A nanobody against an antibiotic biosynthesis monooxygenase family protein

The target is an antibiotic biosynthesis monooxygenase family protein from an unclassified Allomuricauda, possibly a single domain of it.

Target sequence: MYVVIYKFEVTQGQEPQFKKAWAKLTKAFMEHASSLGSRLHTDKNGDFIAYAQWPDEETFVQSKSRLPKYAMELGPQMEALCISISIIHRLNVTMDFLKRG

Starting nanobody, numbered sequentially along the chain: QVQLQESGGGLVQAGGSLRLSCAASGRSISDFNMGWFRQAPGKEREFVAAIMSEGISMYDADSVKGRFAISRDNAKNTVYLQMNSLKPEDTAVYYCAAMDPDILLAREENMKYWGQGTQVTVSS

Predicted complex (target, then binder):
């Protein structure tokens, strides 16, 4: 199981729009690209941190290419609301003690 | 610590095609997200296309969508820009650029290394 941790610096005042755009894009990856889901967090600086879970690294790397045509604009729409987007970690899960639910 | 050198520019008729090359030295192009930018006379430098370090994710500007294609050859340490259906509006100096592979927005301010540019002139 492969995990990517993102950091989003969102343009001031666009946070509600960013959350909506992020959710639409995330749902498209779950529906069409085999994403195992994602969680969005805020840190104390007001930046957004996303935990994104995938079956393996290849599924993550191929994910954008698997989106249907209607979803191709969801990434750019979210990106337009951001000052910066970066991957801060690329992880393989070695032990999993998370509770379900 | 990577040096970038563009080539393949020149004069071409509208509707024609041209392929630009960006040869990298010092480091592998697979260590970077690579991009092409252009600057027309009297205008700001603008994004054209990018290819991510894994060689799969590619992006292009709306103004060139369907006409230009970015690609790379890791064995030659070279990035390409195939330009088809050229228009006079594509006349510009074209720059190759590189940014850290963890930066996902291919904007001018995020580029760490730049080539010197190659002139493309499209005649009507």
């Amino acid at each position: 199981m492969y995990v990517v941790i993102y950091k989003f610096e969102v343009t001031q005042g666009q946070e509600p729009q960013f959350k909506k755009a992020w959710a639409k894009l995330t749902k498209a990856f779950m529906e069409h690209a085999s994403s195992l889901g994602s969680r969005l967090h805020t840190d104390k600086n007001g930046d957004f941190i996303a935990y994104a879970q995938w079956p393996d690294e290849e599924t993550f790397v191929q994910s954008k290419s698997r989106l249907p045509k209607y979803a191709m604009e969801l990434g750019p729409q979210m990106e337009a609301l951001c000052i910066s987007i970066s991957i801060i970690h690329r992880l393989n899960v070695t032990m999993d003690f998370l509770k379900r639910g | 610590q990577v040096q970038l050198q563009e080539s393949g520019g020149g004069l071409v008729q509208a509707g024609g095609s041209l392929r630009l090359s960006c040869a990298a030295s010092g480091r592998s192009i697979s260590d970077f997200n690579m991009g092409w930018f252009r600057q027309a006379p009297g205008k700001e430098r603008e994004f054209v296309a990018a290819i991510m370090s894994e060689g799969i994710s590619m992006y292009d500007a709306d103004s060139v969508k369907g006409r230009f294609a970015i690609s790379r050859d890791n064995a030659k340490n070279t990035v390409y820009l195939q330009m088809n259906s050229l228009k006079p509006e594509d006349t510009a100096v074209y720059y190759c650029a590189a940014m850290d592979p963890d930066i996902l927005l291919a904007r001018e301010e995020n580029m760490k290394y730049w080539g010197q540019g190659t002139q493309v002139t499209v005649s009507s």

All structures and outcomes here come from computation, and none has been measured in an experiment.

The first variant is M58L/D102N/L105S, and predicted affinity falls sharply. In the starting nanobody, CDR3 residue D102 forms a backbone hydrogen bond with target I87 and a salt bridge with target R90, while L105 packs against target E79, S84 and I85. M58, in CDR2, only grazes target K64. The replacements remove a charge and a hydrophobic side chain together, and no reliable binding pose emerges. The starting design remains the parent sequence.

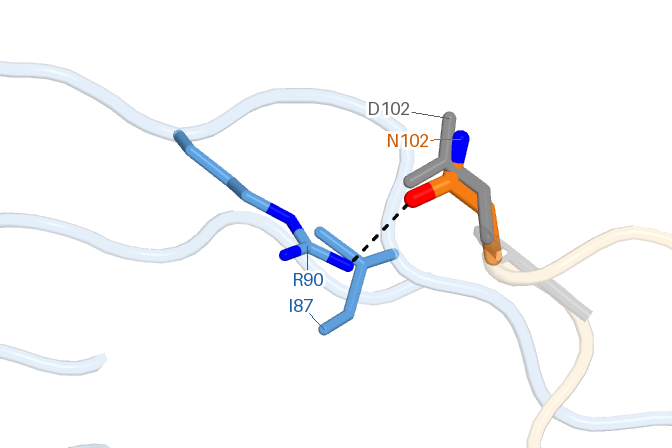
D102→N beside target I87 and R90, with the old side chain gray, the new one orange and target residues blue. These views use one predicted model apiece and draw its polar contacts as dashes; some don't hold up in repeat predictions, and the text doesn't count them.

E54→D/D102→Q/L105→G/R107→F also underperforms heavily in silico. The parent's R107, in CDR3, hydrogen-bonds to the backbone of target C82 and I83, which a phenylalanine side chain cannot do. The variant also shortens E54, a CDR2 residue resting on target V61, neutralizes position 102 and strips away the side chain at 105. With its placement uncertain, no single replacement can be blamed.

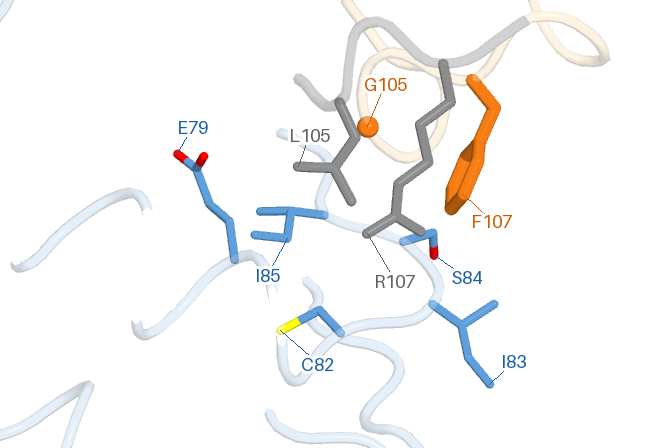
L105→G/R107→F laid onto the parent's pose, near target E79 and C82 through I85.

With I56→T/R107→D, predicted affinity drops steeply and the pose is unresolved. Threonine offers less nonpolar surface than I56, which packs on target V61 and Q62 from CDR2. Aspartate at 107 would bring a negative charge toward backbone carbonyls that need a hydrogen-bond donor, a plausible source of the loss.

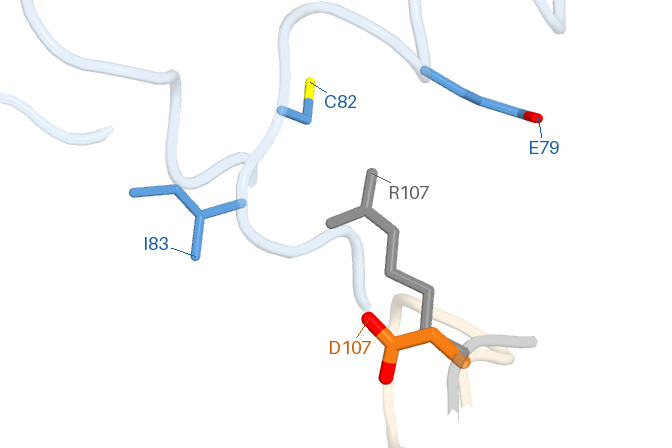
R107→D laid onto the parent's pose, near target E79, C82 and I83.

E54→L/I56→D/I103→L/L104→P scores far below the parent sequence, with no dependable complex. The parent's L104, in CDR3, packs against target Y6, I85 and I87, all in strands, and makes a backbone hydrogen bond with I85. Proline lacks an amide hydrogen and restricts the backbone, so it probably suits this pairing poorly. Both CDR2 replacements also alter contacts with target V61, whereas I103 is only lightly engaged.

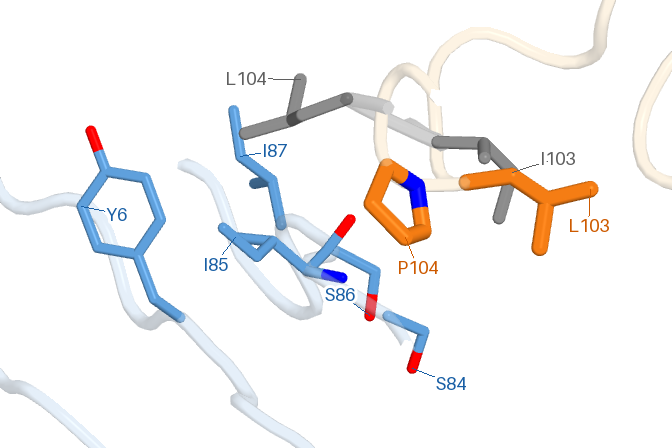
L104→P/I103→L laid onto the parent's pose, near target Y6 and S84 through I87.

P101→F/D102→E/L104→F/R107→H brings a large fall in predicted affinity. The parent's P101 merely brushes target R90, but the other replacements affect closely engaged residues. Glutamate keeps the charge at 102 with a longer reach, phenylalanine needs more room than L104, and histidine is shorter than R107. The resulting pose is too uncertain to tell which matters.

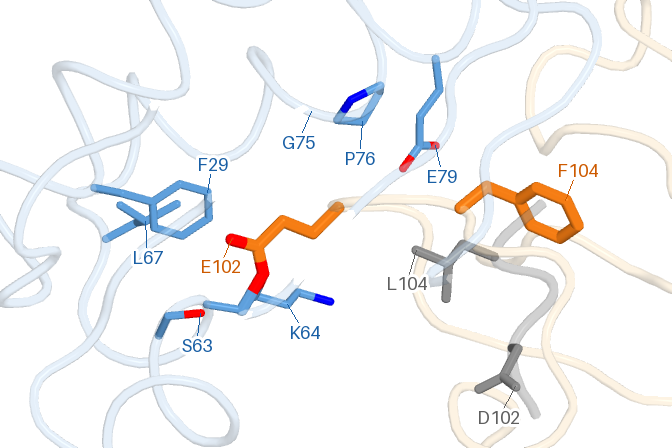
L104→F/D102→E with target F29, S63, K64, L67, G75, P76 and E79.

Y59→D/D102→K/R107→E underperforms by a wide margin in silico and finds no convincing pose. Lysine at 102 would turn the salt bridge with target R90 into a meeting of positive charges, and glutamate at 107 cannot donate to the target backbone. In CDR2, Y59 loses the ring that packs against target K64.

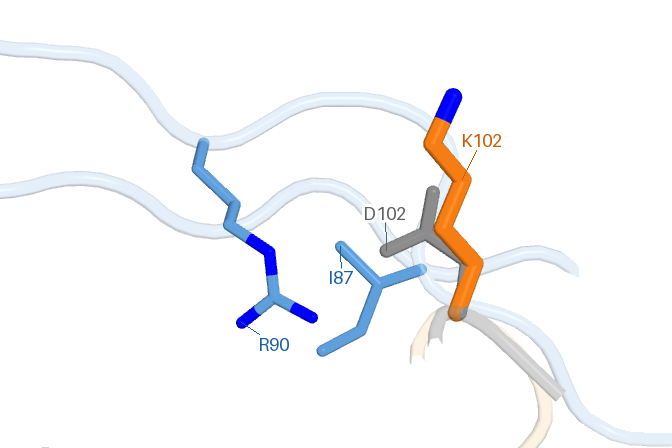
D102→K laid onto the parent's pose, near target I87 and R90.

For S57→R/L104→A/L105→V, predicted affinity is again much lower. The parent's S57 hardly contacts target V61, while both leucines pack around target I85. Alanine and valine remain nonpolar but have less reach, so hydrophobicity alone may be insufficient here. Without a trustworthy pose, the added arginine cannot be ruled out as a cause.

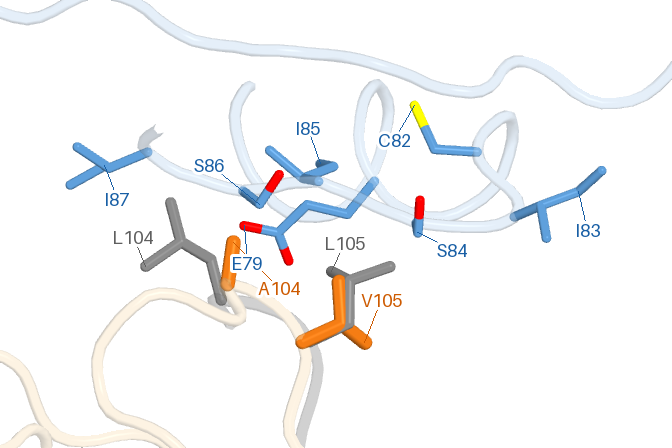
L104→A/L105→V laid onto the parent's pose, near target E79 and C82 through I87.

E54→D/M58→I/Y59→S/L105→V ranks far behind the parent sequence in silico. Smaller side chains replace those packing on target V61 (E54), target K64 (Y59) and the patch around target I85 (L105). Several modest losses could add up, although the nanobody is not placed well enough to confirm this.

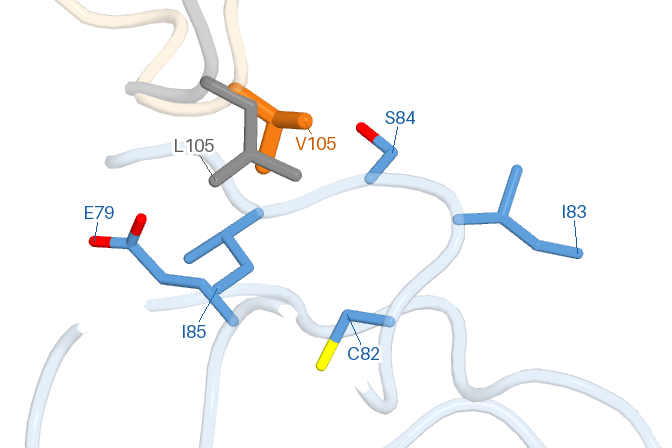
L105→V with target E79 and C82 through I85.

With I56→G/P101→K, predicted affinity rises. Glycine gives up the packing on target V61 and Q62, and K101 only skims target R90, as proline did. The gains appear elsewhere: the nanobody's E54 forms a salt bridge with target R90, despite also approaching negatively charged target E57, and its Y59 trades packing on target K64 for a hydrogen bond. Adding glycine and removing proline may let the loops settle differently, though their effects cannot be separated. This variant becomes the parent sequence.

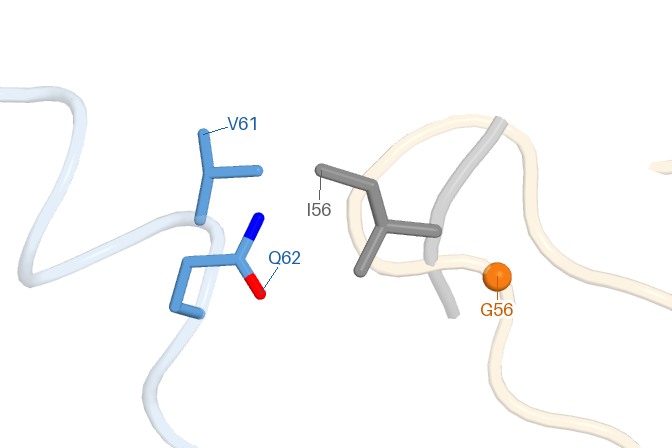
I56→G with target V61 and Q62.

E54→D/D102→P/L104→I/L105→D sends predicted affinity far down, leaving no reliable pose. The shorter D54 may fail to reach target R90, and proline could disturb the backbone pairing with target I87. Isoleucine changes the shape that fits against target Y6, I85 and I87, while D105 would put an acid beside target E79.

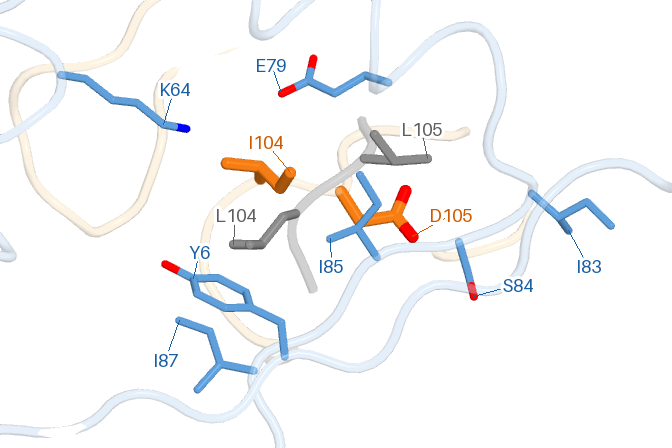
L104→I/L105→D laid onto the parent's pose, near target Y6, K64, E79, I83, S84, I85 and I87.

S57→L/M58→L/D102→N outperforms the parent sequence in silico. N102 keeps the backbone bond with target I87 and replaces the salt bridge to target R90 with a hydrogen bond, so a charge is not required here. The backbones of the nanobody's L58 and K101 gain hydrogen bonds to target K64 and R90, respectively. Its Y59 loses the bond to target K64, and L57 stays peripheral. M58→L and D102→N also appeared in the first variant, so their effect seems to depend on the surrounding sequence. All three replacements are carried forward.

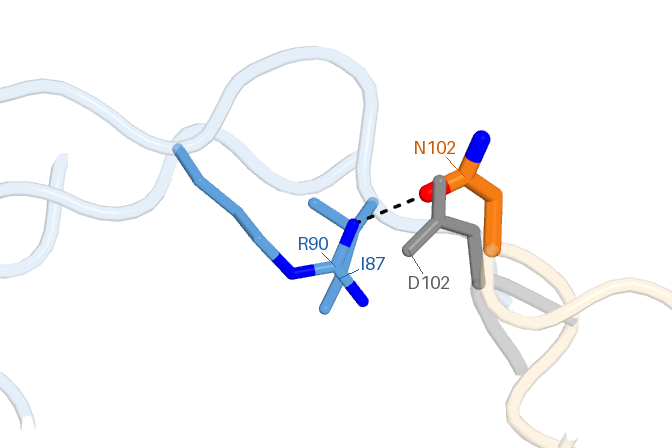
D102→N with target I87 and R90.

Predicted affinity rises with F32→Y/S53→A/L105→S/A106→S. S105 surrenders the leucine's packing, but S106 hydrogen-bonds to target E79 through both backbone and side chain, where alanine had no steady contact. A small hydroxyl suits this helical glutamate and may offset the lost packing. The nanobody's framework residue K65 also comes to rest on target M72, while positions 32 (CDR1) and 53 (CDR2) make no lasting contact. Leucine at 105 is thus dispensable in this setting, and the variant becomes the parent sequence.

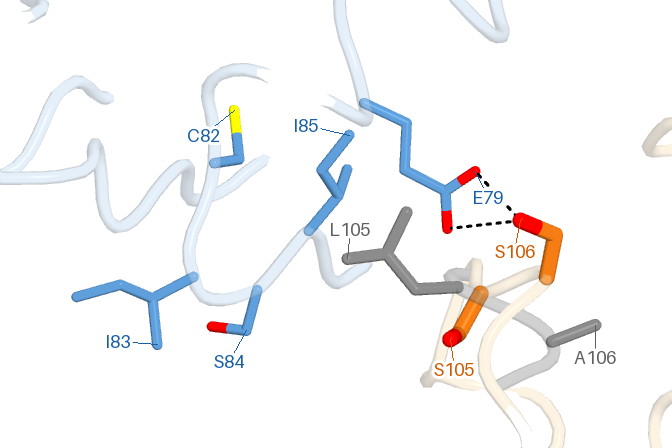
L105→S/A106→S with target E79 and C82 through I85.

Y59→H/K101→Y/L104→W/S106→N greatly underperforms in silico, with no credible pose. The parent's Y59 now lies against target G75, P76 and E79, a helical surface that the smaller histidine may cover less well. Tryptophan may crowd the site of L104, and asparagine changes the geometry facing target E79. Removing K101's charge near target R90 does not rescue the combination.

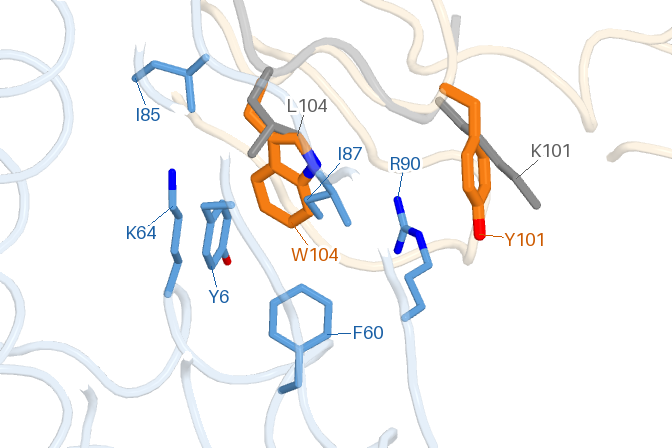
L104→W/K101→Y with target Y6, F60, K64, I85, I87 and R90.

G56→V/Y59→F/R107→H lowers predicted affinity severely and leaves the pose in doubt. The parent's R107 now bonds to the backbone of target E79 as well as C82 and I83, a span that histidine is unlikely to bridge. Valine also restricts the backbone at 56, near target V61, and position 59 loses its hydroxyl.

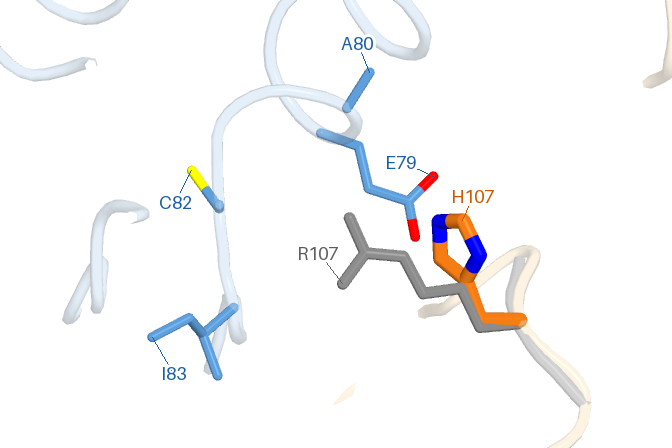
R107→H laid onto the parent's pose, near target E79, A80, C82 and I83.

With D100→H/E109→R/M111→F, predicted affinity is essentially unchanged. None of these CDR3 positions makes a steady contact in the parent, and afterwards only R109 lightly touches target I83. Even a charge reversal appears tolerable this far out on the edge of the interface. The parent sequence is retained.

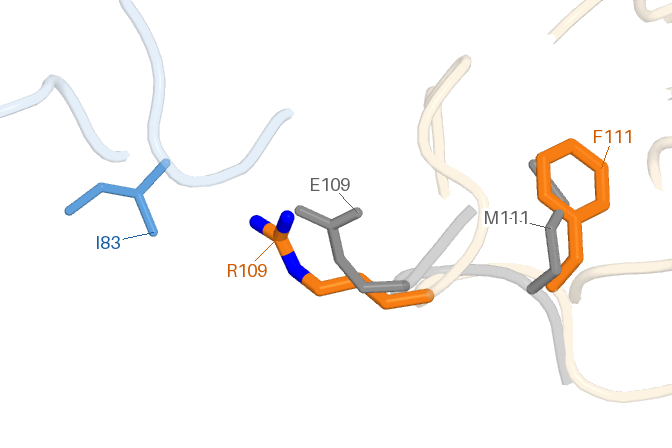
E109→R/M111→F with target I83.

L58→R/I103→T/R107→A performs far worse in silico, and no firm pose is found. The parent's L58 contacts target K64 through its backbone, and I103 only grazes target I85 and S86. Alanine's inability to replace R107's hydrogen bonds is the likeliest explanation, though arginine at 58 could also repel target K64.

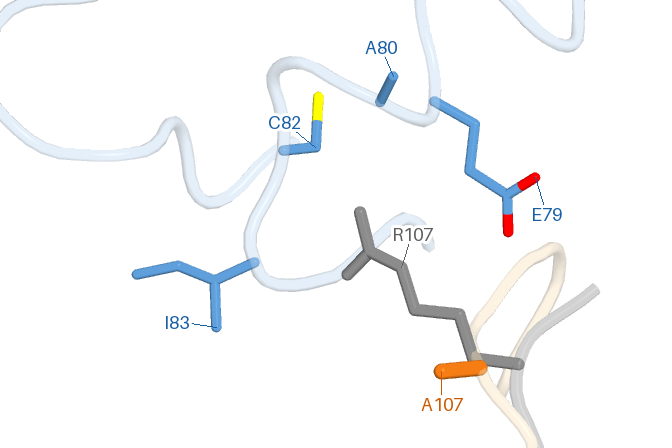
R107→A laid onto the parent's pose, near target E79, A80, C82 and I83.

Y59→F/L104→R/S106→A causes a steep decline in predicted affinity. Here the new contacts can be read. R104 keeps the backbone bond to target I85 and packs along target I85, S86 and I87, but loses target Y6. A106 retains only the backbone bond to target E79, and F59 keeps target P76 and E79 but loses G75. Preserved backbone bonds therefore seem insufficient when side-chain fit deteriorates and a charge enters a hydrophobic patch.

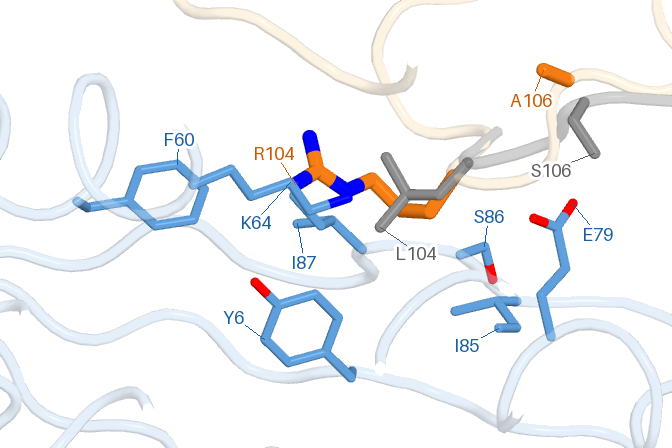
L104→R/S106→A with target Y6, F60, K64, E79, I85, S86 and I87.

G55→S/L57→G/R107→F falls well short of the parent sequence in silico, without a dependable pose. The parent's G55 and L57 make only glancing contacts around target V61, although replacing them could reshape CDR2. Phenylalanine again removes the donors that R107 presents to the target backbone, which probably contributes to the large loss.

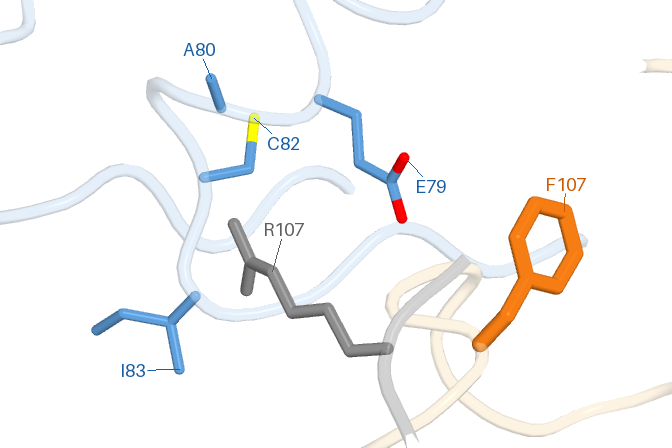
R107→F laid onto the parent's pose, near target E79, A80, C82 and I83.

The best design overall carries F32→Y/S53→A/I56→G/S57→L/M58→L/P101→K/D102→N/L105→S/A106→S. It far outperforms the starting nanobody in silico, and its interface is predicted with confidence.

Final sequence: QVQLQESGGGLVQAGGSLRLSCAASGRSISDYNMGWFRQAPGKEREFVAAIMAEGGLLYDADSVKGRFAISRDNAKNTVYLQMNSLKPEDTAVYYCAAMDKNILSSREENMKYWGQGTQVTVSS

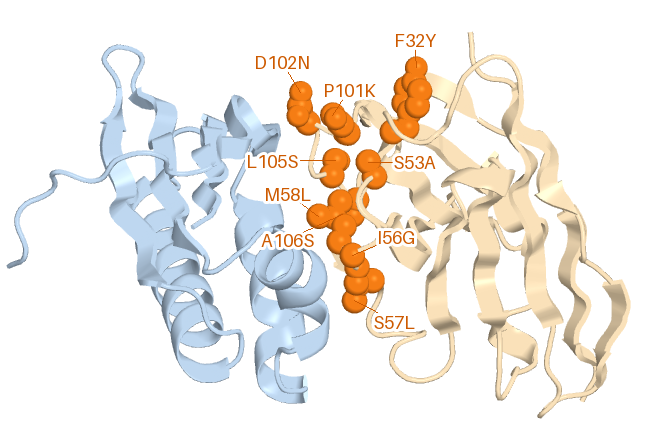
The final complex, with the target pale blue, the nanobody pale orange and side chains that differ from the start as orange spheres.

Against this target, the predictions favor a CDR3 that pairs its backbone with the target strand at I85 and I87. On the nanobody, they favor leucine at 104 for the hydrophobic patch of target Y6, I85 and I87, and arginine at 107 for the backbone of target E79, C82 and I83. Short polar side chains complete the loop: asparagine at 102 for target R90 and serine at 106 for target E79.

In and around CDR2, they favor tyrosine at 59 against target G75, P76 and E79, and glutamate at 54 reaching target V61 and R90. The nanobody's M52 packs on target V61, its L58 backbone bonds to target K64, and its K65 rests on target M72. Position 56 needs no side chain, 105 can be small in this setting, and 100, 109 and 111 appear permissive.

The predictions argue against replacing L104, R107, Y59 or E54, since every variant that does so fares much worse. They also disfavor proline in the paired CDR3 segment, a positive charge at 102 and acids at 105 or 107. Because replacements always come in groups, these preferences are inferences from recurring patterns and contacts.